Designing a minibinder against acylphosphatase

The target is acylphosphatase from Neoptera: MSLKLLSVDFEIHGKVQGVYFRKHTQEQGNQLGVRGWCMNTTRGTVIGNLQGTPDKILKMKNWLSTKGSPKSKITKAYFSNEQSISEYTQNEFIIKK

The starting binder is: DLNFSKEELEERKEDAKEMLEKVKKGKISKEDIEEEYLDNAEYQKDVLKKLIKNSSGKDRKIFEKIYKFVENGNFEEILEIAKNQ

Predicted structure:
């Protein structure tokens, strides 16, 4: 299997806790075929990691930057540590506790 | 930062009341509420303090009950206030 896969970290700021953002992020990731995880931070943001092909990662980045859950308001989205990976390390998109 | 605009305060008040309506109608699971409110309980308590400070009457009692749920993890607090709506 000769798939190009990317891993990228994210942190999303705004009205993103208390608005089911993580649940919608999980649903979006699984629907797009993007694997990874997300979790709440103590400072009111949501962080996580995305794994997928470049086109799927681009779609997920756009969703995280501009849409999010229905009640969310995204003020800033950071993406970092983008790198190629040889294989997935996750089976799906999960919510970390 | 919990310096919410007046608009965001009102949105969060409505979000909390919508959650209670969904509980009353059986349209949201206990597990979803627990995940959303208890994972970062300290943050949610700070949010609820702002809502309590900026509300009165029935609304304030609602947010005080949700605050107790976040403090003690006891879903009966949510069930009690949802029934009284």
């Amino acid at each position: 299997m000769s798939l190009k896969l990317l891993s990228v970290d994210f942190e999303i700021h705004g009205k993103v806790q208390g608005v089911y953002f993580r649940k919608h992020t999980q649903e979006q990731g699984n629907q797009l075929g993007v694997r990874g995880w997300c979790m709440n931070t103590t400072r009111g943001t949501v962080i996580g990691n995305l794994q997928g092909t470049p086109d799927k990662i681009l779609k997920m980045k756009n969703w995280l930057s501009t849409k999010g859950s229905p009640k969310s308001k995204i003020t800033k989205a950071y993406f970092s540590n983008e790198q190629s990976i040889s294989e997935y390390t996750q089976n799906e998109f999960i919510i970390k506790k | 930062d919990l310096n919410f605009s007046k608009e965001e305060l009102e949105e969060r008040k409505e979000d909390a009341k919508e959650m209670l309506e969904k509980v009353k109608k059986g349209k949201i699971s206990k597990e979803d509420i627990e995940e959303e409110y208890l994972d970062n309980a300290e943050y949610q308590k700070d949010v609820l303090k702002k809502l309590i400070k900026n509300s009165s009457g029935k609304d304030r009692k609602i947010f005080e009950k949700i605050y107790k749920f976040v403090e003690n993890g006891n879903f009966e607090e949510i069930l009690e206030i949802a029934k009284n709506q």

All structures and binding effects described here are predicted by computation, and none has been measured.

1. The binder's loop residue Asp39 lies against target Arg22, forms a salt bridge with it, and hydrogen-bonds to target Asn40. Would you expect Asp39 to Val to give a stronger or weaker binder? Weaker, by prediction, so the starting design remains the parent sequence. The variant has no reliable placement on the target. In this setting, the aspartate's polar contacts seem to be worth more than anything valine offers.

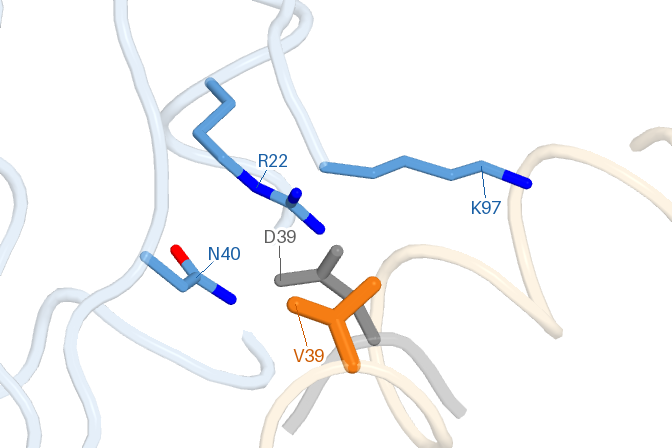
Asp39 to Val, with the old side chain in gray, the new one in orange, and target Arg22, Asn40 and Lys97 in blue. Each close-up shows one of several predicted models, with close polar atoms joined by dashes; the discussion ignores those that don't recur across predictions.

2. Glu64, in the binder's fourth helix, has no lasting contact with the target. Is Glu64 to Lys an improvement or a regression? Neither: predicted binding is on par, and the parent sequence stays. Lysine finds no partner either, although binder Asp15 now rests against target Lys71. The charge reversal probably lies too far from the interface to matter.

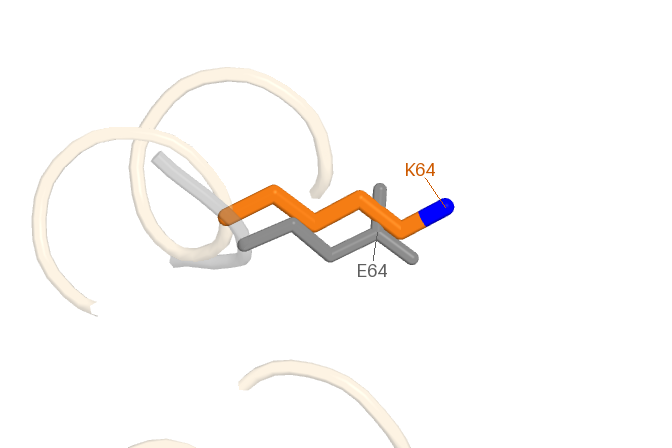
Glu64 to Lys, with no target residue near enough to show.

3. Gln44, in the binder's third helix, only grazes target Gln17 and Gly18. What does Gln44 to Phe do to complex formation? It is predicted to favour it, and this variant becomes the parent sequence. The ring packs against those same loop residues, plausibly covering surface that glutamine left open. Elsewhere, binder Asp32 shifts its packing from target Lys23 to Tyr20 and binder Tyr43 meets target Arg43, while binder Arg12 and Asp39 stop packing against target Lys15 and Arg22, respectively.

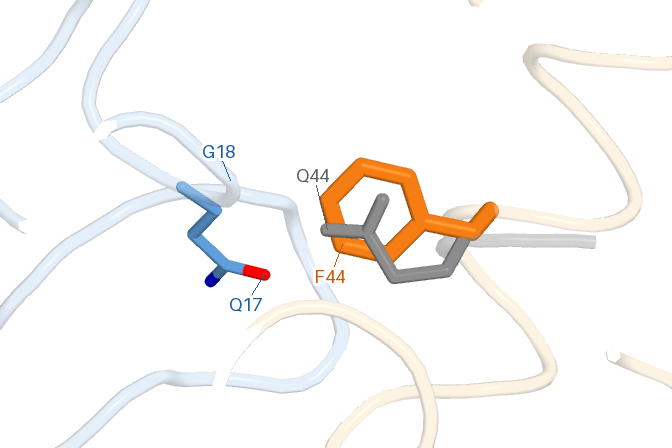
Gln44 to Phe beside target Gln17 and Gly18.

4. In the binder's first helix, Arg12 brushes target Lys15, and Asp15 forms salt bridges with target Lys15 and Lys71. In its second helix, Glu36 hydrogen-bonds to the target backbone at Gly18, Val19 and Tyr20 and pairs with target Arg22. Would Arg12 to Trp, Asp15 to Gln and Glu36 to Asn together strengthen or weaken binding? The prediction is much weaker binding, and all are discarded. No dependable complex emerges. Removing acids that face a positively charged surface is a likely cause, but this trial cannot single out one replacement.

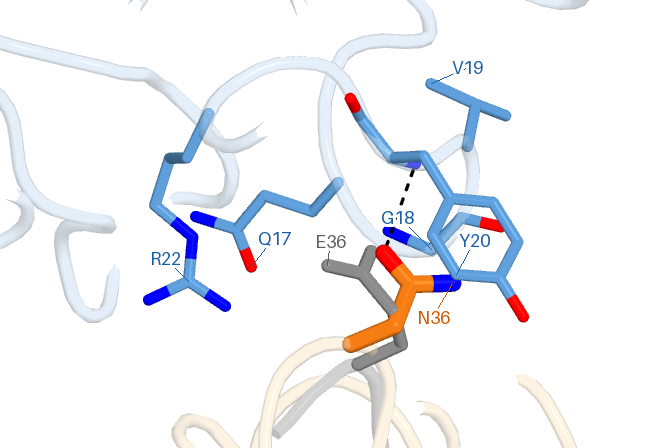
Glu36 to Asn with target Gln17, Gly18, Val19, Tyr20 and Arg22.

5. Binder Glu36 also nestles against target Gly18 and Tyr20 as it bonds to that loop. Is Glu36 to Asp, on its own, a step forward or back? A step back in predicted binding, so glutamate stays. The variant's position is too uncertain to assign contacts. Aspartate keeps the charge but is one methylene shorter, which suggests that reach matters here.

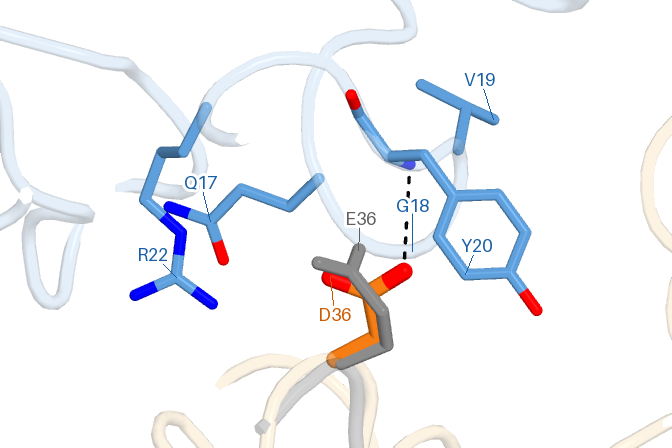
Glu36 to Asp with target Gln17 through Tyr20, and Arg22.

6. Next door, binder Glu35 makes a backbone hydrogen bond to target Arg22 and a salt bridge with target Lys97. How does Glu35 to Pro affect complex formation? It is predicted to be strongly disfavoured, and the replacement is dropped. No trustworthy binding arrangement is found. Proline lacks an amide hydrogen and restricts the backbone, so it may distort the helix that presents Glu36.

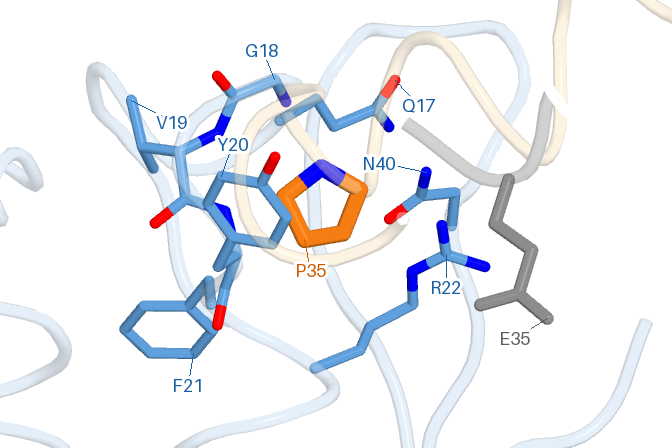
Glu35 to Pro, overlaid on the parent's pose, with target Gln17 through Arg22, and Asn40.

7. The binder's own Asn40, in a loop, touches and hydrogen-bonds to target Gln17 and also bonds to the backbone of target Thr41. Would you call the Asn40 to Gly variant a stronger or weaker binder? Much stronger, as modelled, and it becomes the parent sequence. Glycine only skims target Gln17 and Asn40. Binder Glu42 gains packing against target Thr42, while binder Asp32 eases off target Tyr20 and binder Phe44 off target Gln17. These contacts hardly explain so large a gain; perhaps the loop needs glycine's small size or unusual backbone angles.

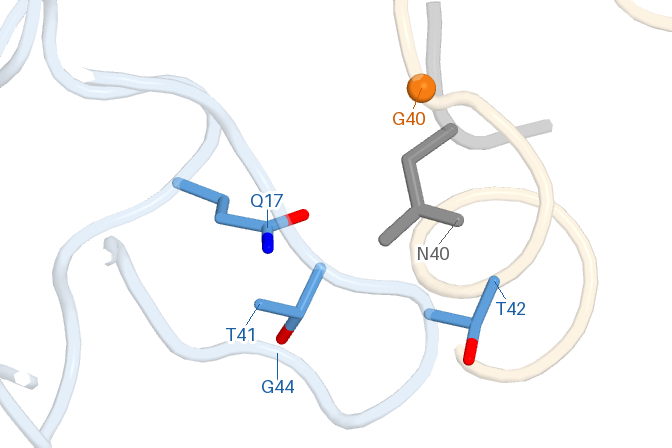
Binder Asn40 to Gly with target Gln17, Thr41, Thr42 and Gly44.

8. Binder Asp39 now has a salt bridge with target Arg22 and leans on target Lys97. Is Asp39 to Val an improvement or a regression over this parent sequence? A predicted improvement, and it is carried forward. Valine keeps the packing against Lys97 and makes a backbone hydrogen bond to Arg22. Unlike in the first trial, the binder carries Phe44 and Gly40, and its aspartate has already lost the hydrogen bond to target Asn40. There is probably less to give up, and a nonpolar side chain suits the hydrocarbon stem of lysine.

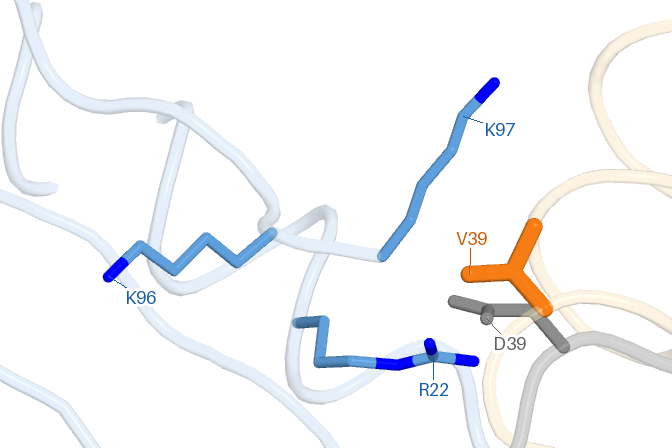
Asp39 to Val with target Arg22, Lys96 and Lys97.

9. Along the binder's second helix, Asp32 pairs with target Lys23, Glu35 contacts target Arg22 and Ile95, and Glu36 holds the target's Gly18 to Tyr20 backbone and Arg22. What do you predict for Asp32 to Glu, Glu35 to Ser and Glu36 to Gln together? Complex formation is computed to be heavily disfavoured, and the parent sequence stands. The binder cannot be placed with any certainty. Losing the charge at position 36 is a reasonable suspect, though the other replacements may contribute.

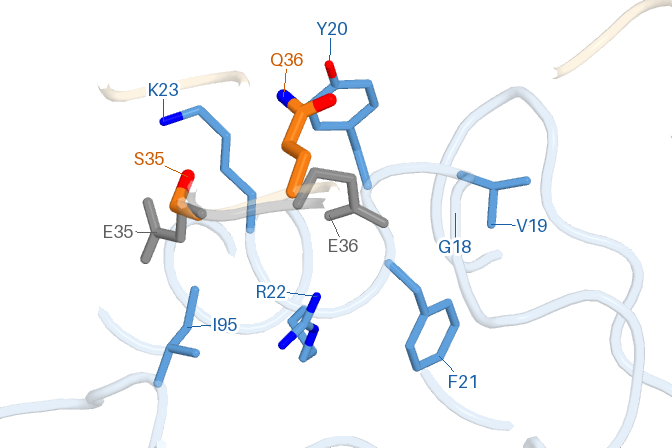
Glu36 to Gln and Glu35 to Ser, overlaid on the parent's pose, with target Gly18 through Lys23, and Ile95.

10. Consider binder Glu36 alone again, bonded to the target loop and paired with target Arg22. Would Glu36 to Tyr bind more tightly or more loosely? Far more loosely, by prediction, and it is set aside. No convincing bound position appears. A bulky, neutral ring presumably cannot stand in for a carboxylate that accepts backbone hydrogen bonds beside an arginine.

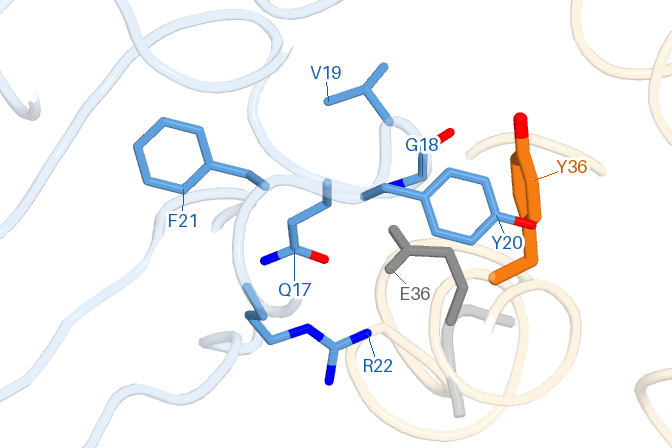
Glu36 to Tyr, overlaid on the parent's pose, with target Gln17 through Arg22.

11. Ile33, in the binder's second helix, makes only glancing contact with target Tyr20. Is Ile33 to Val a gain or a loss for binding? A predicted gain, and valine joins the parent sequence. Its contact with Tyr20 is just as faint, but binder Phe44 gains packing against target Gly18, while binder Glu11 loses packing against target Lys15. The smaller side chain may let the helices settle differently, though the contacts give no clear reason.

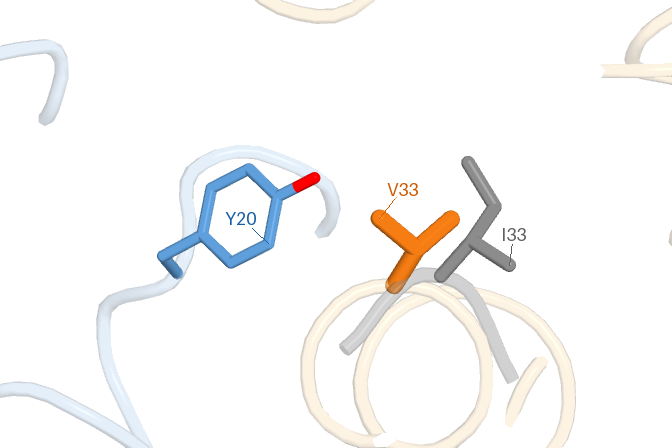
Ile33 to Val near target Tyr20.

12. Its neighbour in the binder, Glu34, has no consistent partner on the target. What follows for complex formation from Glu34 to Asp? It is predicted to be disfavoured, so Glu34 is retained. Aspartate has no partner either. Binder Glu11 regains packing against target Lys15, but binder Arg12, Ile28 and Phe44 lose theirs against target Lys15, Tyr20 and Gly18, respectively. Aspartate is a poorer helix former than glutamate and may unsettle the interface indirectly.

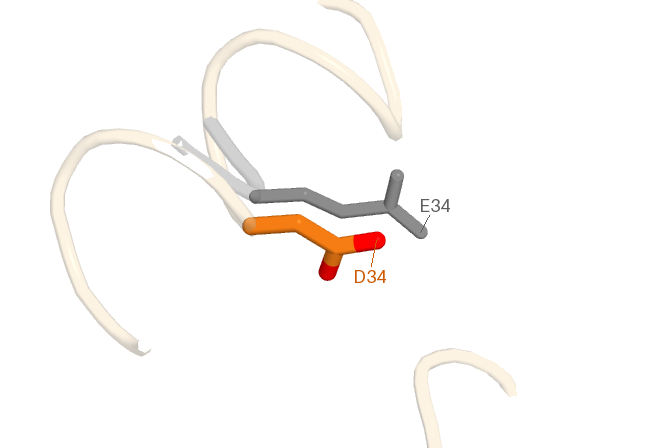
Glu34 to Asp, with no target residue close enough to draw.

13. Lys25, in the binder's first helix, also lacks a persistent target contact. With Lys25 to Gln, is the binder stronger or weaker? Neither; expected binding is comparable, and the parent sequence is unchanged. Glutamine does not engage the target either, so this charge appears to matter little.

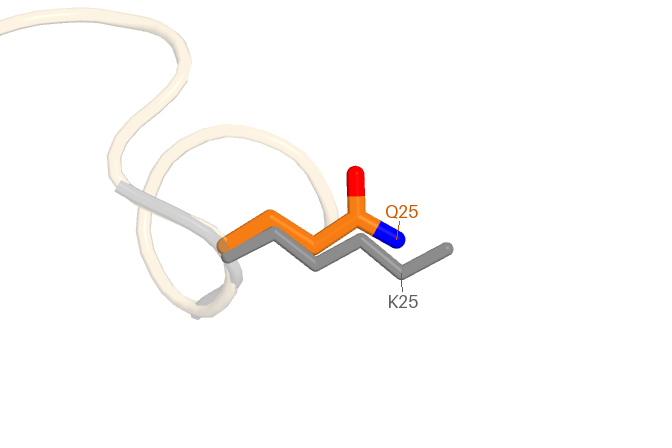
Lys25 to Gln, with no target residue within drawing range.

14. In the binder's first helix, Glu14 has no regular target contact and Glu18 forms a salt bridge with target Lys71, while binder Phe44 lies against target Gln17 and Gly18. Do Glu14 to Lys, Glu18 to Met and Phe44 to Leu add up to an improvement or a regression? An improvement in modelled binding, and all three enter the parent sequence. Lys14 and Met18 hold no lasting target contact, and Leu44 only brushes Gln17 and Gly18, so the contacts do not explain the gain. Less repulsion within the acid-rich first helix might help, but no single replacement can take the credit.

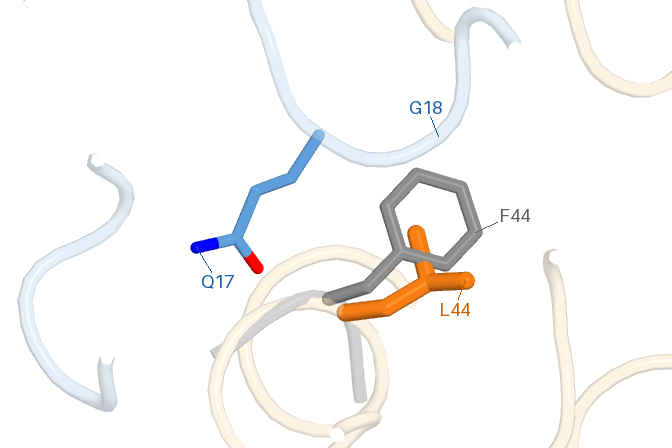
Phe44 to Leu beside target Gln17 and Gly18.

15. Binder Gly40 now makes a backbone hydrogen bond to target Asn40. How does complex formation respond to Gly40 to Ala? It is predicted to be sharply disfavoured, and glycine is kept. Alanine lacks that bond and merely grazes target Gln17 and Asn40. Binder Arg12 loses its hydrogen bond to the backbone of target Gln17, and binder Ile28 and Glu35 come away from target Tyr20 and Ile95. With asparagine and alanine both faring much worse than glycine, even a methyl group seems to crowd or strain this loop.

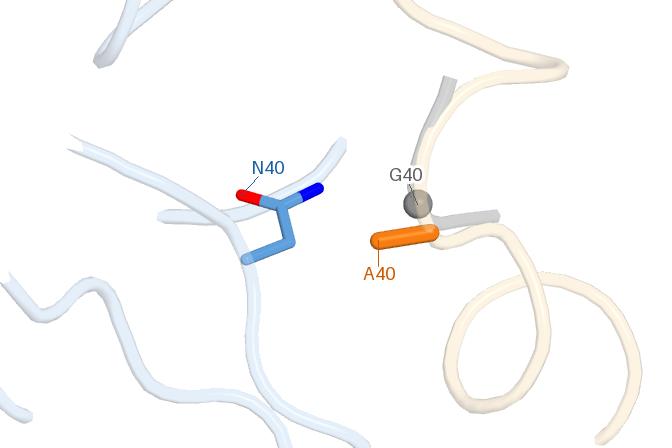
Binder Gly40 to Ala beside target Asn40.

16. Binder Glu11, in the first helix, forms salt bridges with target Lys15 and Lys73. Binder Glu36 grips the target loop and Arg22, and binder Tyr37 lightly touches target Gly18 and Tyr20. Would Glu11 to Gln, Glu36 to Asp and Tyr37 to Phe make a stronger or weaker binder? A far weaker one is predicted, and none is adopted. Gln11 only skims Lys15, and Phe37 packs against Tyr20. Asp36 keeps most of glutamate's contacts but misses the hydrogen bond to Gly18, while binder Arg12 loses its bond to target Gln17. Lost charge and shorter reach could both contribute.

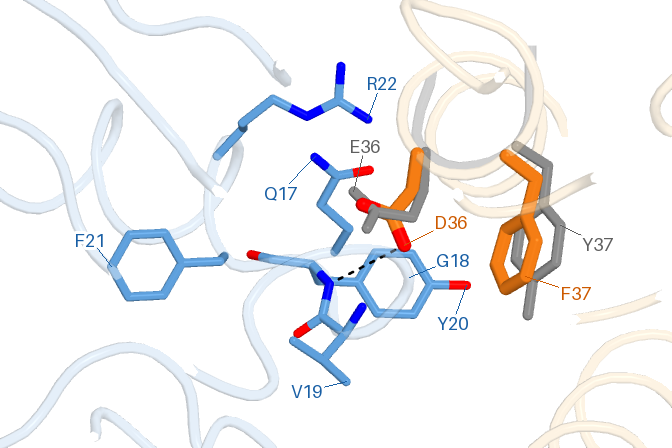
Glu36 to Asp and Tyr37 to Phe with target Gln17 through Arg22.

17. Now take Glu11 to Gln alone, at the binder position that pairs with target Lys15 and Lys73. Does it improve on the parent sequence or fall behind? It falls far behind in predicted binding, so Glu11 stays. Glutamine makes only faint contact with Lys15, and binder Arg12 again loses its bond to the backbone of target Gln17. Since the two side chains are similar in size, the negative charge is probably what counts.

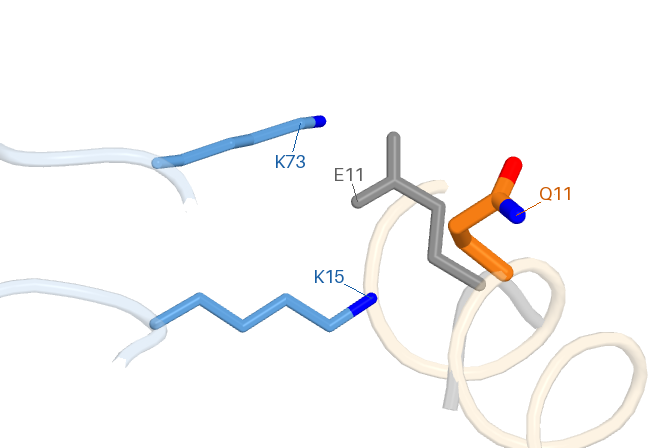
Glu11 to Gln with target Lys15 and Lys73.

18. Binder Arg12 rests against target Lys15 and hydrogen-bonds to the backbone of target Gln17. What does Arg12 to Lys mean for complex formation? It is predicted to be disfavoured, and arginine is retained. Lysine finds no stable hold, although binder Tyr37 now bonds to the backbone of target Gly18 and packs against Gly18 and Tyr20. Positive charge alone seems insufficient; arginine's length and broad hydrogen-bonding head probably fit better.

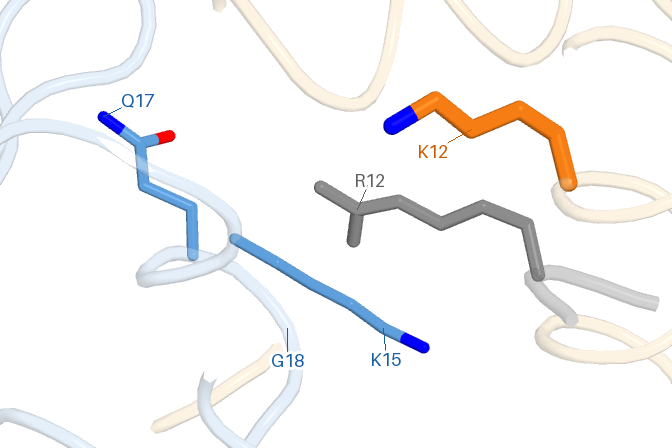
Arg12 to Lys with target Lys15, Gln17 and Gly18.

The best design overall comes from trial 14 and is predicted to bind far better than the start, with a confidently modelled interface. Relative to the start, it carries Glu14 to Lys, Glu18 to Met, Ile33 to Val, Asp39 to Val, Asn40 to Gly and Gln44 to Leu.

Its sequence is: DLNFSKEELEERKKDAKMMLEKVKKGKISKEDVEEEYLVGAEYLKDVLKKLIKNSSGKDRKIFEKIYKFVENGNFEEILEIAKNQ

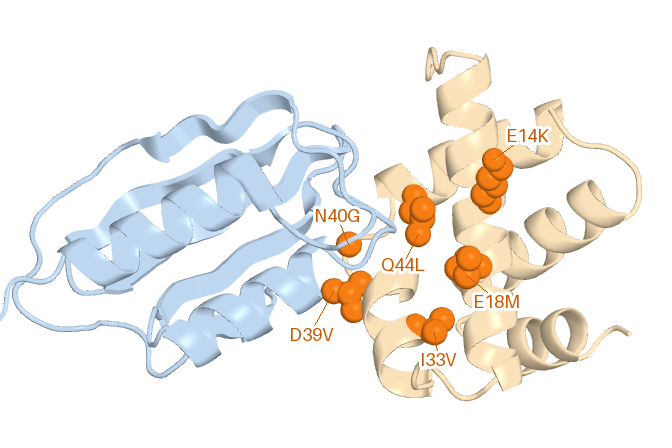
The whole final complex, with the target in pale blue, the binder in pale orange, and side chains that differ from the start as orange spheres.

What, then, does this target want from a binder? The predictions favour well-placed acids: binder Glu36 reaching the backbone of target Gly18, Val19 and Tyr20 beside Arg22, and binder Glu11 pairing with target Lys15 and Lys73. They prefer arginine to lysine at binder position 12, facing the backbone of target Gln17. In the binder's loop they strongly favour glycine at 40, and they favour valine at 39, against target Lys97, in a sequence that already has that glycine. Valine is also preferred to isoleucine at 33.

Binder Asp15 and Asp32 supply further salt bridges, and binder Ile28, Glu35, Glu42 and Tyr43 supply packing, though these trials do not establish their ideal side chains. A nonpolar residue appears to suit binder position 44. The predictions argue against shortening Glu36 or putting a neutral residue there, neutralising Glu11, adding a side chain at 40, and placing proline at 35 or aspartate at 34 in the helix that carries Glu36.